# Fitting a minibinder to a steroid delta-isomerase

The binder covers a largely hydrophobic surface of steroid delta-isomerase from *Saccharopolyspora terrae*, formed by strands, short helices and loops with scattered charges. Its 72 residues make three helices with a loop at each end. All structures and effects on binding described here come from computation, not experiment.

Target sequence: MLDYAAPQHFPRASAPMNDVMERYIANINDPDPEFAATAFADSYTGEDPVGTGLLELTRQGSMFDLDLFDVPFTPKKAELIAPVRTTFANSAAMAFTFWAEVDGREITIDIIDVMTFDADGKIVHIDAHWGVNTIRLVD

Starting binder: LRFRRMSEAESAAVARVVRRFLDILERNQSGEISLAEAERQAADLLRTSPEFRKFLRYIFLAIQFGLNPNQQ

Computed backbone of the complex, before any changes:
């Protein structure tokens, strides 16, 4: 019988990770301006989609270097395809469909997010898996 | 929180590159080009078009923080 040592990778509480990822989806559907302040670490990173470059972000600074522009992009909704998947580490994943209007065209994107969390259950990294194969123009 | 509006010219440049990306998707979904070809063309577009990369970054941040790109 293997005797597994309990390394620090075993999450002490998986419920915060599940809750944060469900709130992430809920925030797409009904934006809450307080979500970022409660869900993200002070500094975090992301790649979305994976393969387009690492973004280094802070809750206070980087949210606010956005160029405001009249871009033909309107998020519509998001819906989990399956329950959030937690792990024995500070990582969780979810699969969801994202609906948006882009340049007058309705699209869907099937996305897998893999997120890493700190000991307080805050998001420290997001890898968003999607690409040409998972985008559909809605006919 | 600090915001800066893009000029109409900057916004139009972003829209043009977004339309090129949508064209790649449409040609793949119609069968005109294979998935491998569509992926190659999309990768070239990302590599050569800083406006498209800016678009993707904006989507990521807008979704994370509930920003509506069309808010005044």

Each mutant is compared with the baseline, the best design so far. Swaps are always in the binder, and target residues are labelled as such.

## The end of helix 3 and the terminal loops

The first mutant combines Phe65Leu in helix 3 with Leu67Phe in the following loop. Phe65 rests on target Ala36 and Met63, and Leu67 on target Leu66. Predicted affinity is about the same, so the baseline stays. Leu65 moves to target Phe64 while Phe67 keeps the old partner, suggesting an even exchange of hydrophobic contacts.

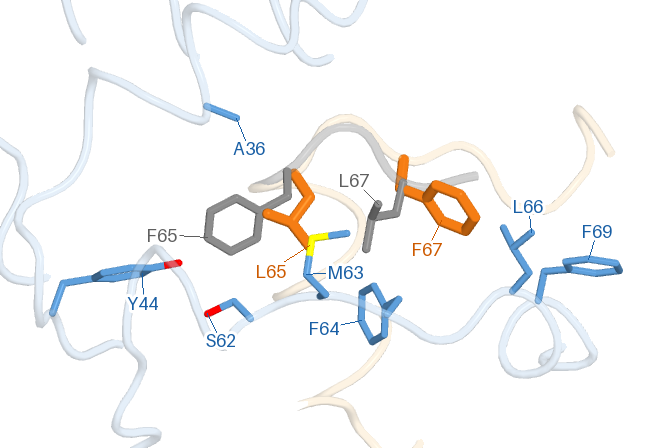
Phe65Leu and Leu67Phe near target Ala36, Met63, Phe64 and Leu66, with old side chains gray, new ones orange and target residues blue. Throughout, dashed lines are the polar contacts of just the one model drawn; a bond that most other predictions lack is treated as absent in the text.

Arg5Ala and Gly66Asn alter loop residues that only graze the target, at Leu68 and at Asn27 and Pro31 respectively. The modelled interaction holds steady. Asn66 settles against target Pro31, but Ala5 remains peripheral and contacts elsewhere both form and break.

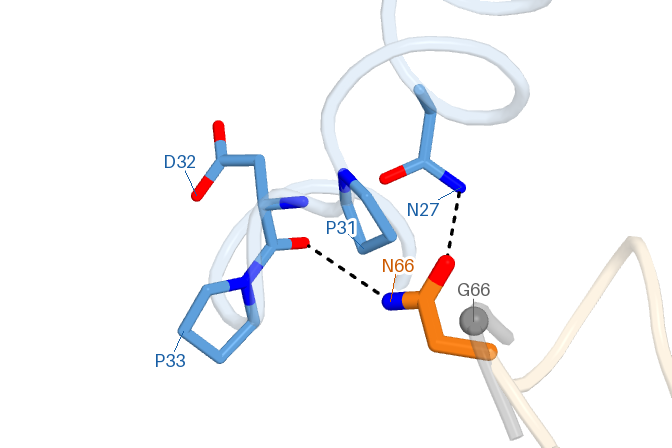
Gly66Asn beside target Asn27 and Pro31.

Tyr58Met accompanies Phe65Leu in helix 3, where Tyr58 lies against target Leu66 and Phe69. Again, predicted affinity hardly moves. Met58 finds target Leu68 and Val71, while Leu65 makes only glancing contact. Neither ring appears essential.

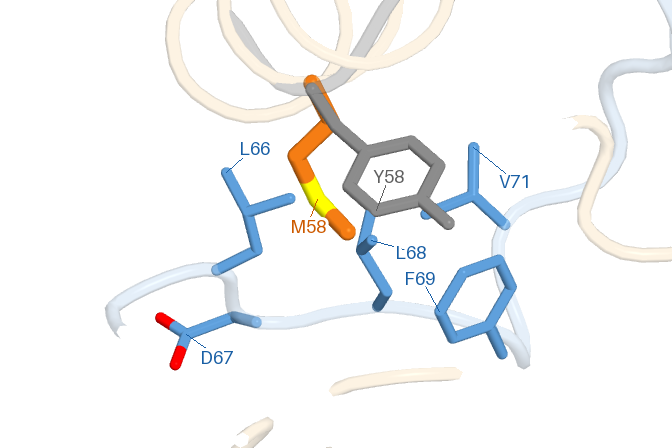
Tyr58Met among target Leu66, Leu68, Phe69 and Val71.

## The faces of helices 3 and 1

Phe55Tyr and Ile63Lys add polar groups to helix 3. Phe55 touches target Val71 and Phe73, and Ile63 touches target Ile28 and Phe98. Predicted affinity stays level. Tyr55 hydrogen-bonds to the backbone of target Pro72, and Lys63 forms a salt bridge with target Asp48, perhaps just repaying the cost of burying polar groups.

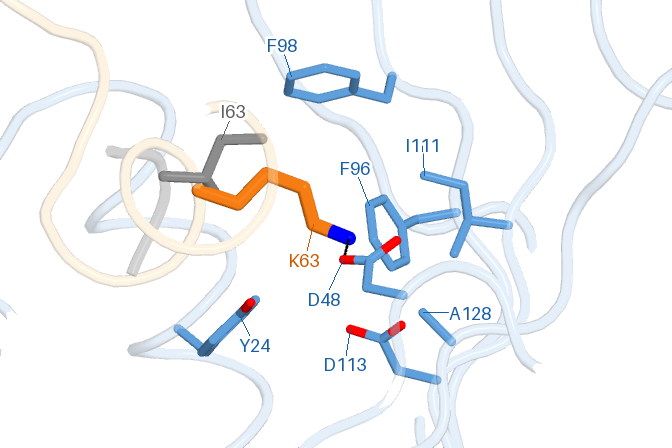
Ile63Lys near target Asp48 and Phe98.

Leu56Tyr and Leu61Tyr enlarge two helix 3 residues. Leu56 sits against target Pro49, Thr52 and Trp130, and Leu61 against target Leu57 and Leu66. Predicted affinity falls. Tyr61 keeps its partners, whereas Tyr56 gains a backbone hydrogen bond to target Thr52 but leaves the proline and tryptophan. That lost packing is a plausible cause.

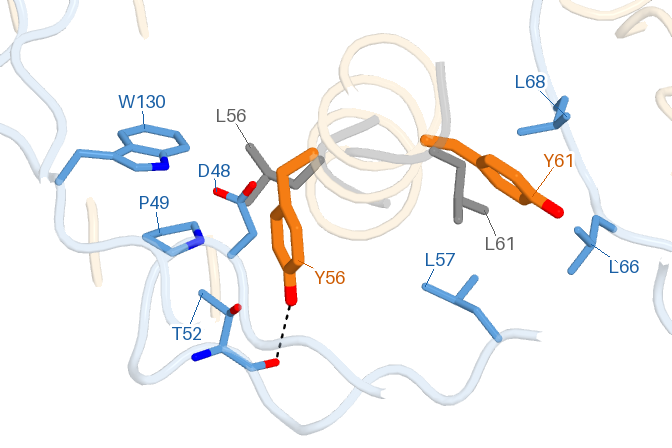
Leu56Tyr and Leu61Tyr near target Pro49, Thr52, Leu57, Leu66 and Trp130.

In helix 1, Phe21Trp and Leu25Trp replace residues that share target Ile135; Leu25 also meets target Val132 and Leu137. The modelled interaction gets weaker. Trp21 reaches target Trp130, but Trp25 loses target Leu137. Two indole rings a helical turn apart may be too bulky here.

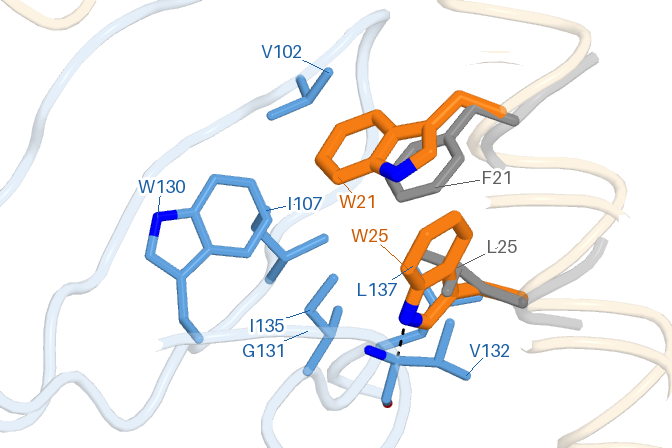
Phe21Trp and Leu25Trp beside target Trp130, Val132, Ile135 and Leu137.

Arg57Met and Phe60Glu return to helix 3. Both old residues touch target Leu55, and Phe60 also covers target Gly46, Asp48, Leu57 and Ile126. Predicted affinity shows no clear change. Met57 keeps its partner, while Glu60 retains only target Asp48 and Leu55. Despite its broad contacts, the ring may contribute little.

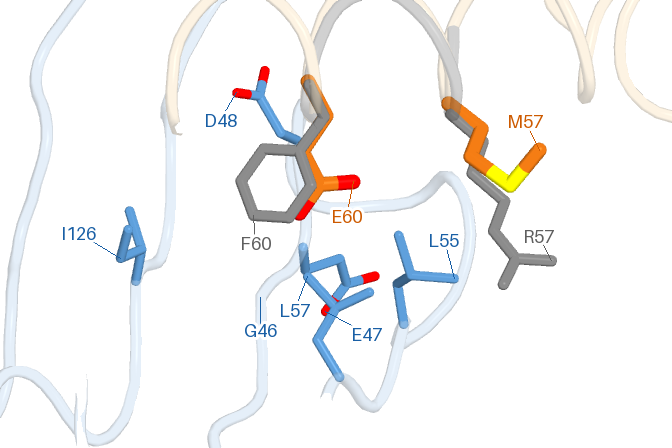
Arg57Met and Phe60Glu near target Asp48, Leu55 and Leu57.

## The N-terminal loop and the helix edges

Arg4Leu is paired with Phe21Met, at the helix 1 contact with target Ile135. Arg4 forms a salt bridge with target Asp67 and a backbone hydrogen bond with target Leu68. The modelled interaction is about as strong as before. Both new residues largely disengage, so the contacts do not explain this tolerance.

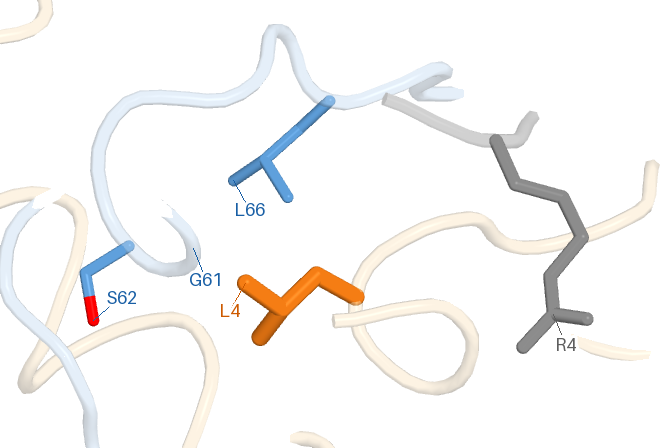
Arg4Leu near target Gly61, Ser62 and Leu66, with the old binder superimposed on the new pose.

Next come Gln29Arg in helix 1 and Leu61Val in helix 3. Gln29 hydrogen-bonds to the backbone of target Ile135 and Leu137, while Leu61 touches target Leu57 and Leu66. Predicted affinity rises, and this mutant becomes the baseline. Arg29 bonds to the backbone of target Leu137 and Asp139 and forms a salt bridge with the latter, which may outweigh repulsion from target Arg105. Val61 meets target Leu57 and Phe64 and could also contribute.

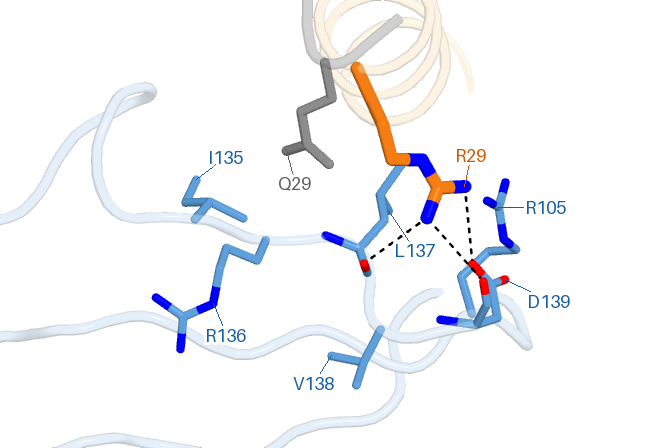
Gln29Arg near target Arg105, Leu137 and Asp139.

Phe3Ala trims a loop residue lying on target Leu68 and Phe69, and Ala38Ile enlarges a helix 2 residue that brushes target Val132. Predicted affinity is lower, so both are dropped. Ala3 keeps only target Leu68, while Ile38 now presses on the valine. Either too little side chain at 3 or crowding at 38 could be responsible.

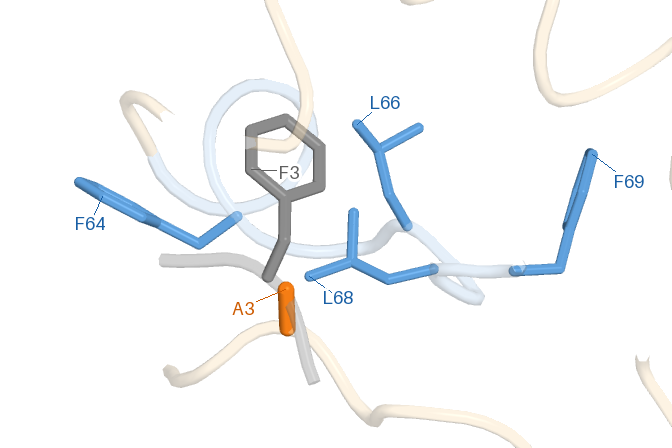
Phe3Ala beside target Leu68 and Phe69.

Arg57Gln and Tyr58Ala shorten neighbours in helix 3. In the current baseline, Arg57 contacts target Leu55 and Leu66, and Tyr58 contacts target Leu68, Val71 and Phe73. The modelled interaction gets stronger, and both swaps are kept. Gln57 nearly disengages, Ala58 retains target Val71 and Phe73, and binder Ser11 gains a hydrogen bond to the backbone of target Asp70. Less bulk may let the binder seat better.

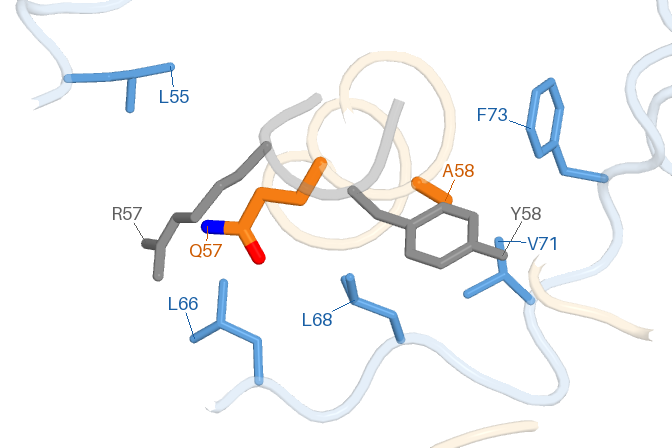
Arg57Gln and Tyr58Ala near target Leu66, Leu68, Val71 and Phe73.

Ser11Asn changes that helix 1 hydrogen-bond donor, while Glu26Trp replaces a residue that pairs with target Arg105 and touches target Leu137. Predicted affinity falls, leaving the baseline in place. Asn11 still bonds to target Asp70, and Trp26 lies against both former partners but cannot form a salt bridge. The missing charge is the likelier explanation.

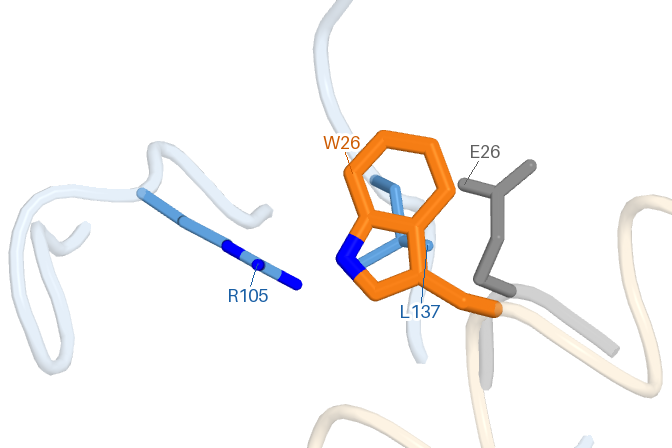
Glu26Trp against target Arg105 and Leu137.

## Helix 3 and the flanking loops

Phe3Val and Phe60Val each remove a ring. Phe3 touches target Leu68 and Phe69; Phe60 now touches target Asp48, Leu55, Leu57 and Phe64. Predicted affinity is higher, giving a new baseline. Val3 keeps only target Leu68, and Val60 only target Asp48. Binder Arg53 and Leu56 reach target Leu54, however, and binder Gln64 hydrogen-bonds to target Asp48. A smaller residue at 60 may make room for these neighbours.

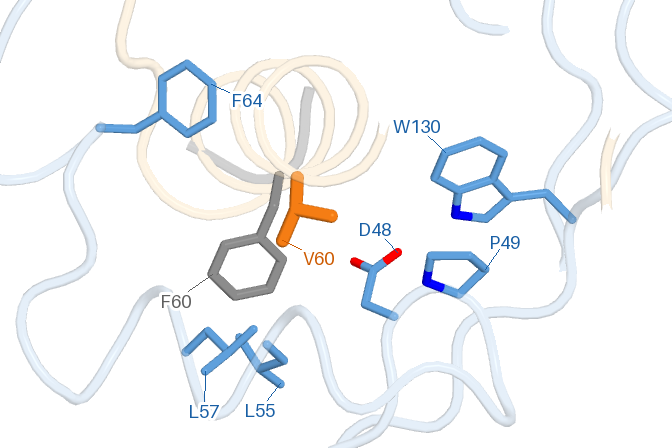
Phe60Val near target Asp48, Leu55, Leu57 and Phe64.

Phe55Ile and Ile59Leu reshape the middle of helix 3. Phe55 now rests on target Phe73 and Val102, and Ile59 on target Phe73, Ile109 and Trp130. The modelled interaction weakens. Ile55 has no stable partner, suggesting that it lacks the ring's reach. Leu59 keeps the same partners, though its different branching may fit them less well.

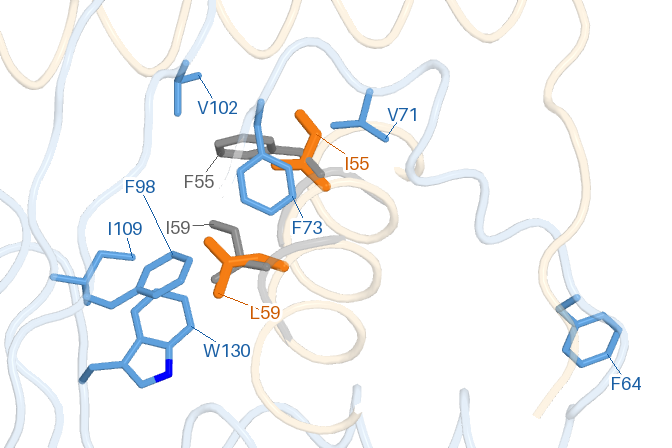
Phe55Ile and Ile59Leu near target Phe73, Val102, Ile109 and Trp130.

Arg4His and Val61Met alter the N-terminal loop and helix 3. Arg4 touches target Asp67 and pairs with the backbone of target Leu68 and Phe69; Val61 now only skims target Thr58. Predicted affinity is essentially unchanged. His4 shifts to target Asp65 without those backbone bonds, while Met61 packs against target Thr58 and Leu66, possibly compensating.

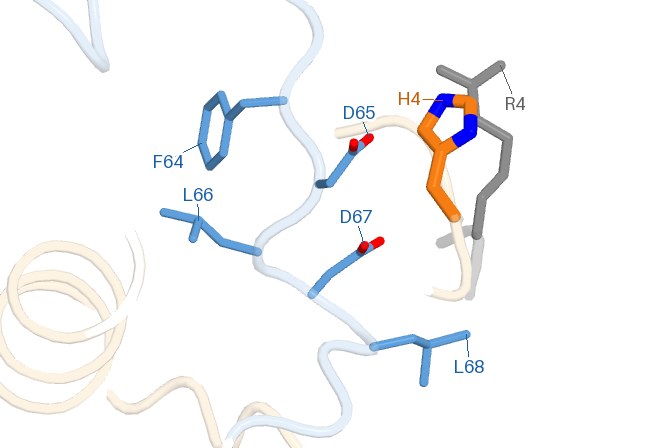
Arg4His near target Asp65, Asp67 and Leu68.

Phe65Met is combined with Leu67Phe. Here Phe65 contacts target Phe40, and Leu67 lies loosely by target Pro75. The modelled interaction neither strengthens nor weakens appreciably. Met65 keeps its partner and adds a backbone hydrogen bond to target Asn27, while Phe67 stays marginal. This end of the binder again seems permissive.

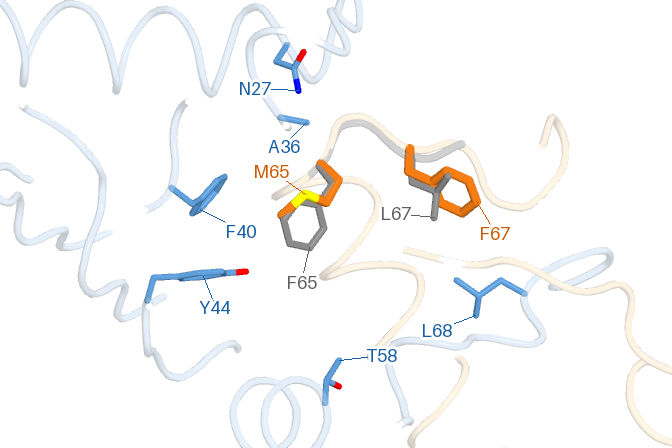
Phe65Met and Leu67Phe near target Asn27 and Phe40.

Phe55Tyr with Ile59Leu revisits the helix 3 pair around target Phe73. Predicted affinity drops. Tyr55 preserves contact with target Phe73 and Val102, but Leu59 trades target Ile109 and Trp130 for target Phe98. Because Tyr55 was tolerated earlier and both mutants containing Leu59 fare worse, suspicion falls on leucine, although it is never tested alone.

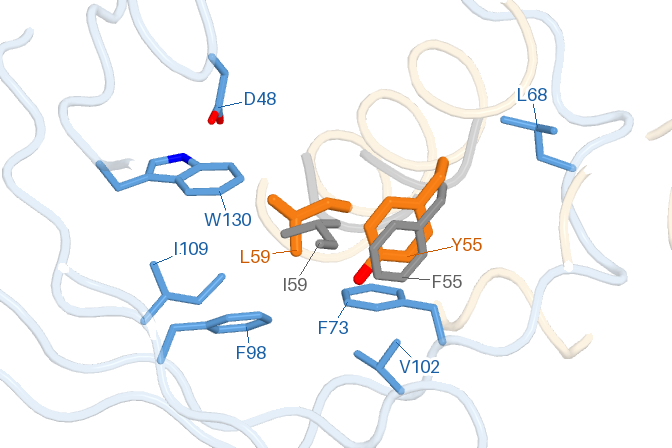
Phe55Tyr and Ile59Leu near target Phe73, Phe98, Ile109 and Trp130.

Leu1Phe changes the first residue, which touches target Leu66, and Glu10Ala changes a helix 1 residue with no lasting target contact. Predicted affinity remains similar, and neither swap is kept. Phe1 moves to target Met63 and Phe64, apparently an equivalent resting place, while Ala10 stays uninvolved.

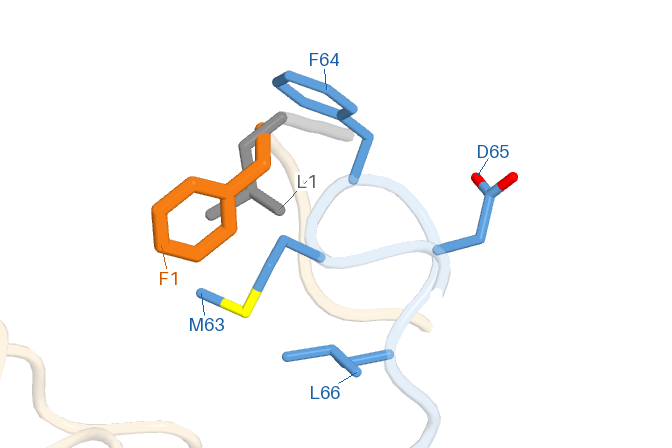
Leu1Phe near target Met63, Phe64 and Leu66.

## What the target wants from a binder

The best design carries Phe3Val, Gln29Arg, Arg57Gln, Tyr58Ala, Phe60Val and Leu61Val. Its interface is modelled confidently, and its predicted affinity is far higher than that of the starting binder.

Final binder: LRVRRMSEAESAAVARVVRRFLDILERNRSGEISLAEAERQAADLLRTSPEFRKFLQAIVVAIQFGLNPNQQ

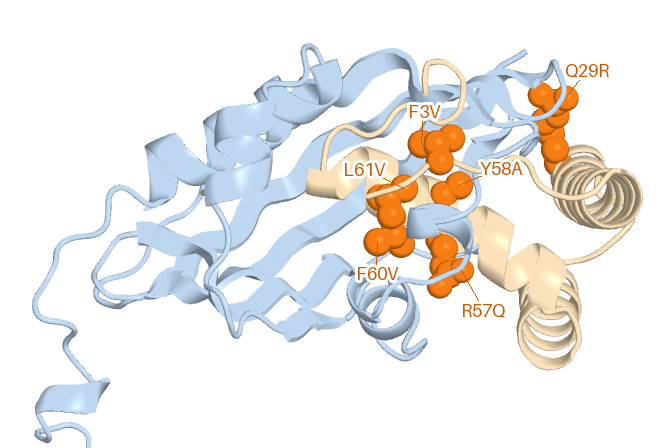
The final complex, with the target pale blue, the binder pale orange and side chains that differ from the start as orange spheres.

Because swaps come in pairs, individual preferences are inferences. The predictions favor a hydrophobic anchor on helix 3: an aromatic ring at binder position 55 against target Phe73 and Val102, leucine at 56 against target Trp130, and isoleucine at 59 against target Phe73, Ile109 and Trp130. Around it, they favor less bulk at 57, 58, 60 and 61, with binder Gln64 reaching target Asp48.

On helix 1, they favor leucine at 25 against target Ile135 and Leu137, an acidic residue at 26 opposite target Arg105, and arginine at 29 toward the target's C-terminus. Binder positions 1, 4, 65 and 67 appear tolerant, and valine suffices at 3.

The predictions disfavor Ile59Leu and Phe55Ile, paired tryptophans at 21 and 25, paired tyrosines at 56 and 61, and the combinations of Phe3Ala with Ala38Ile and Ser11Asn with Glu26Trp. Overall, they favor a well-fitted hydrophobic core and complementary charges at its edge over larger side chains.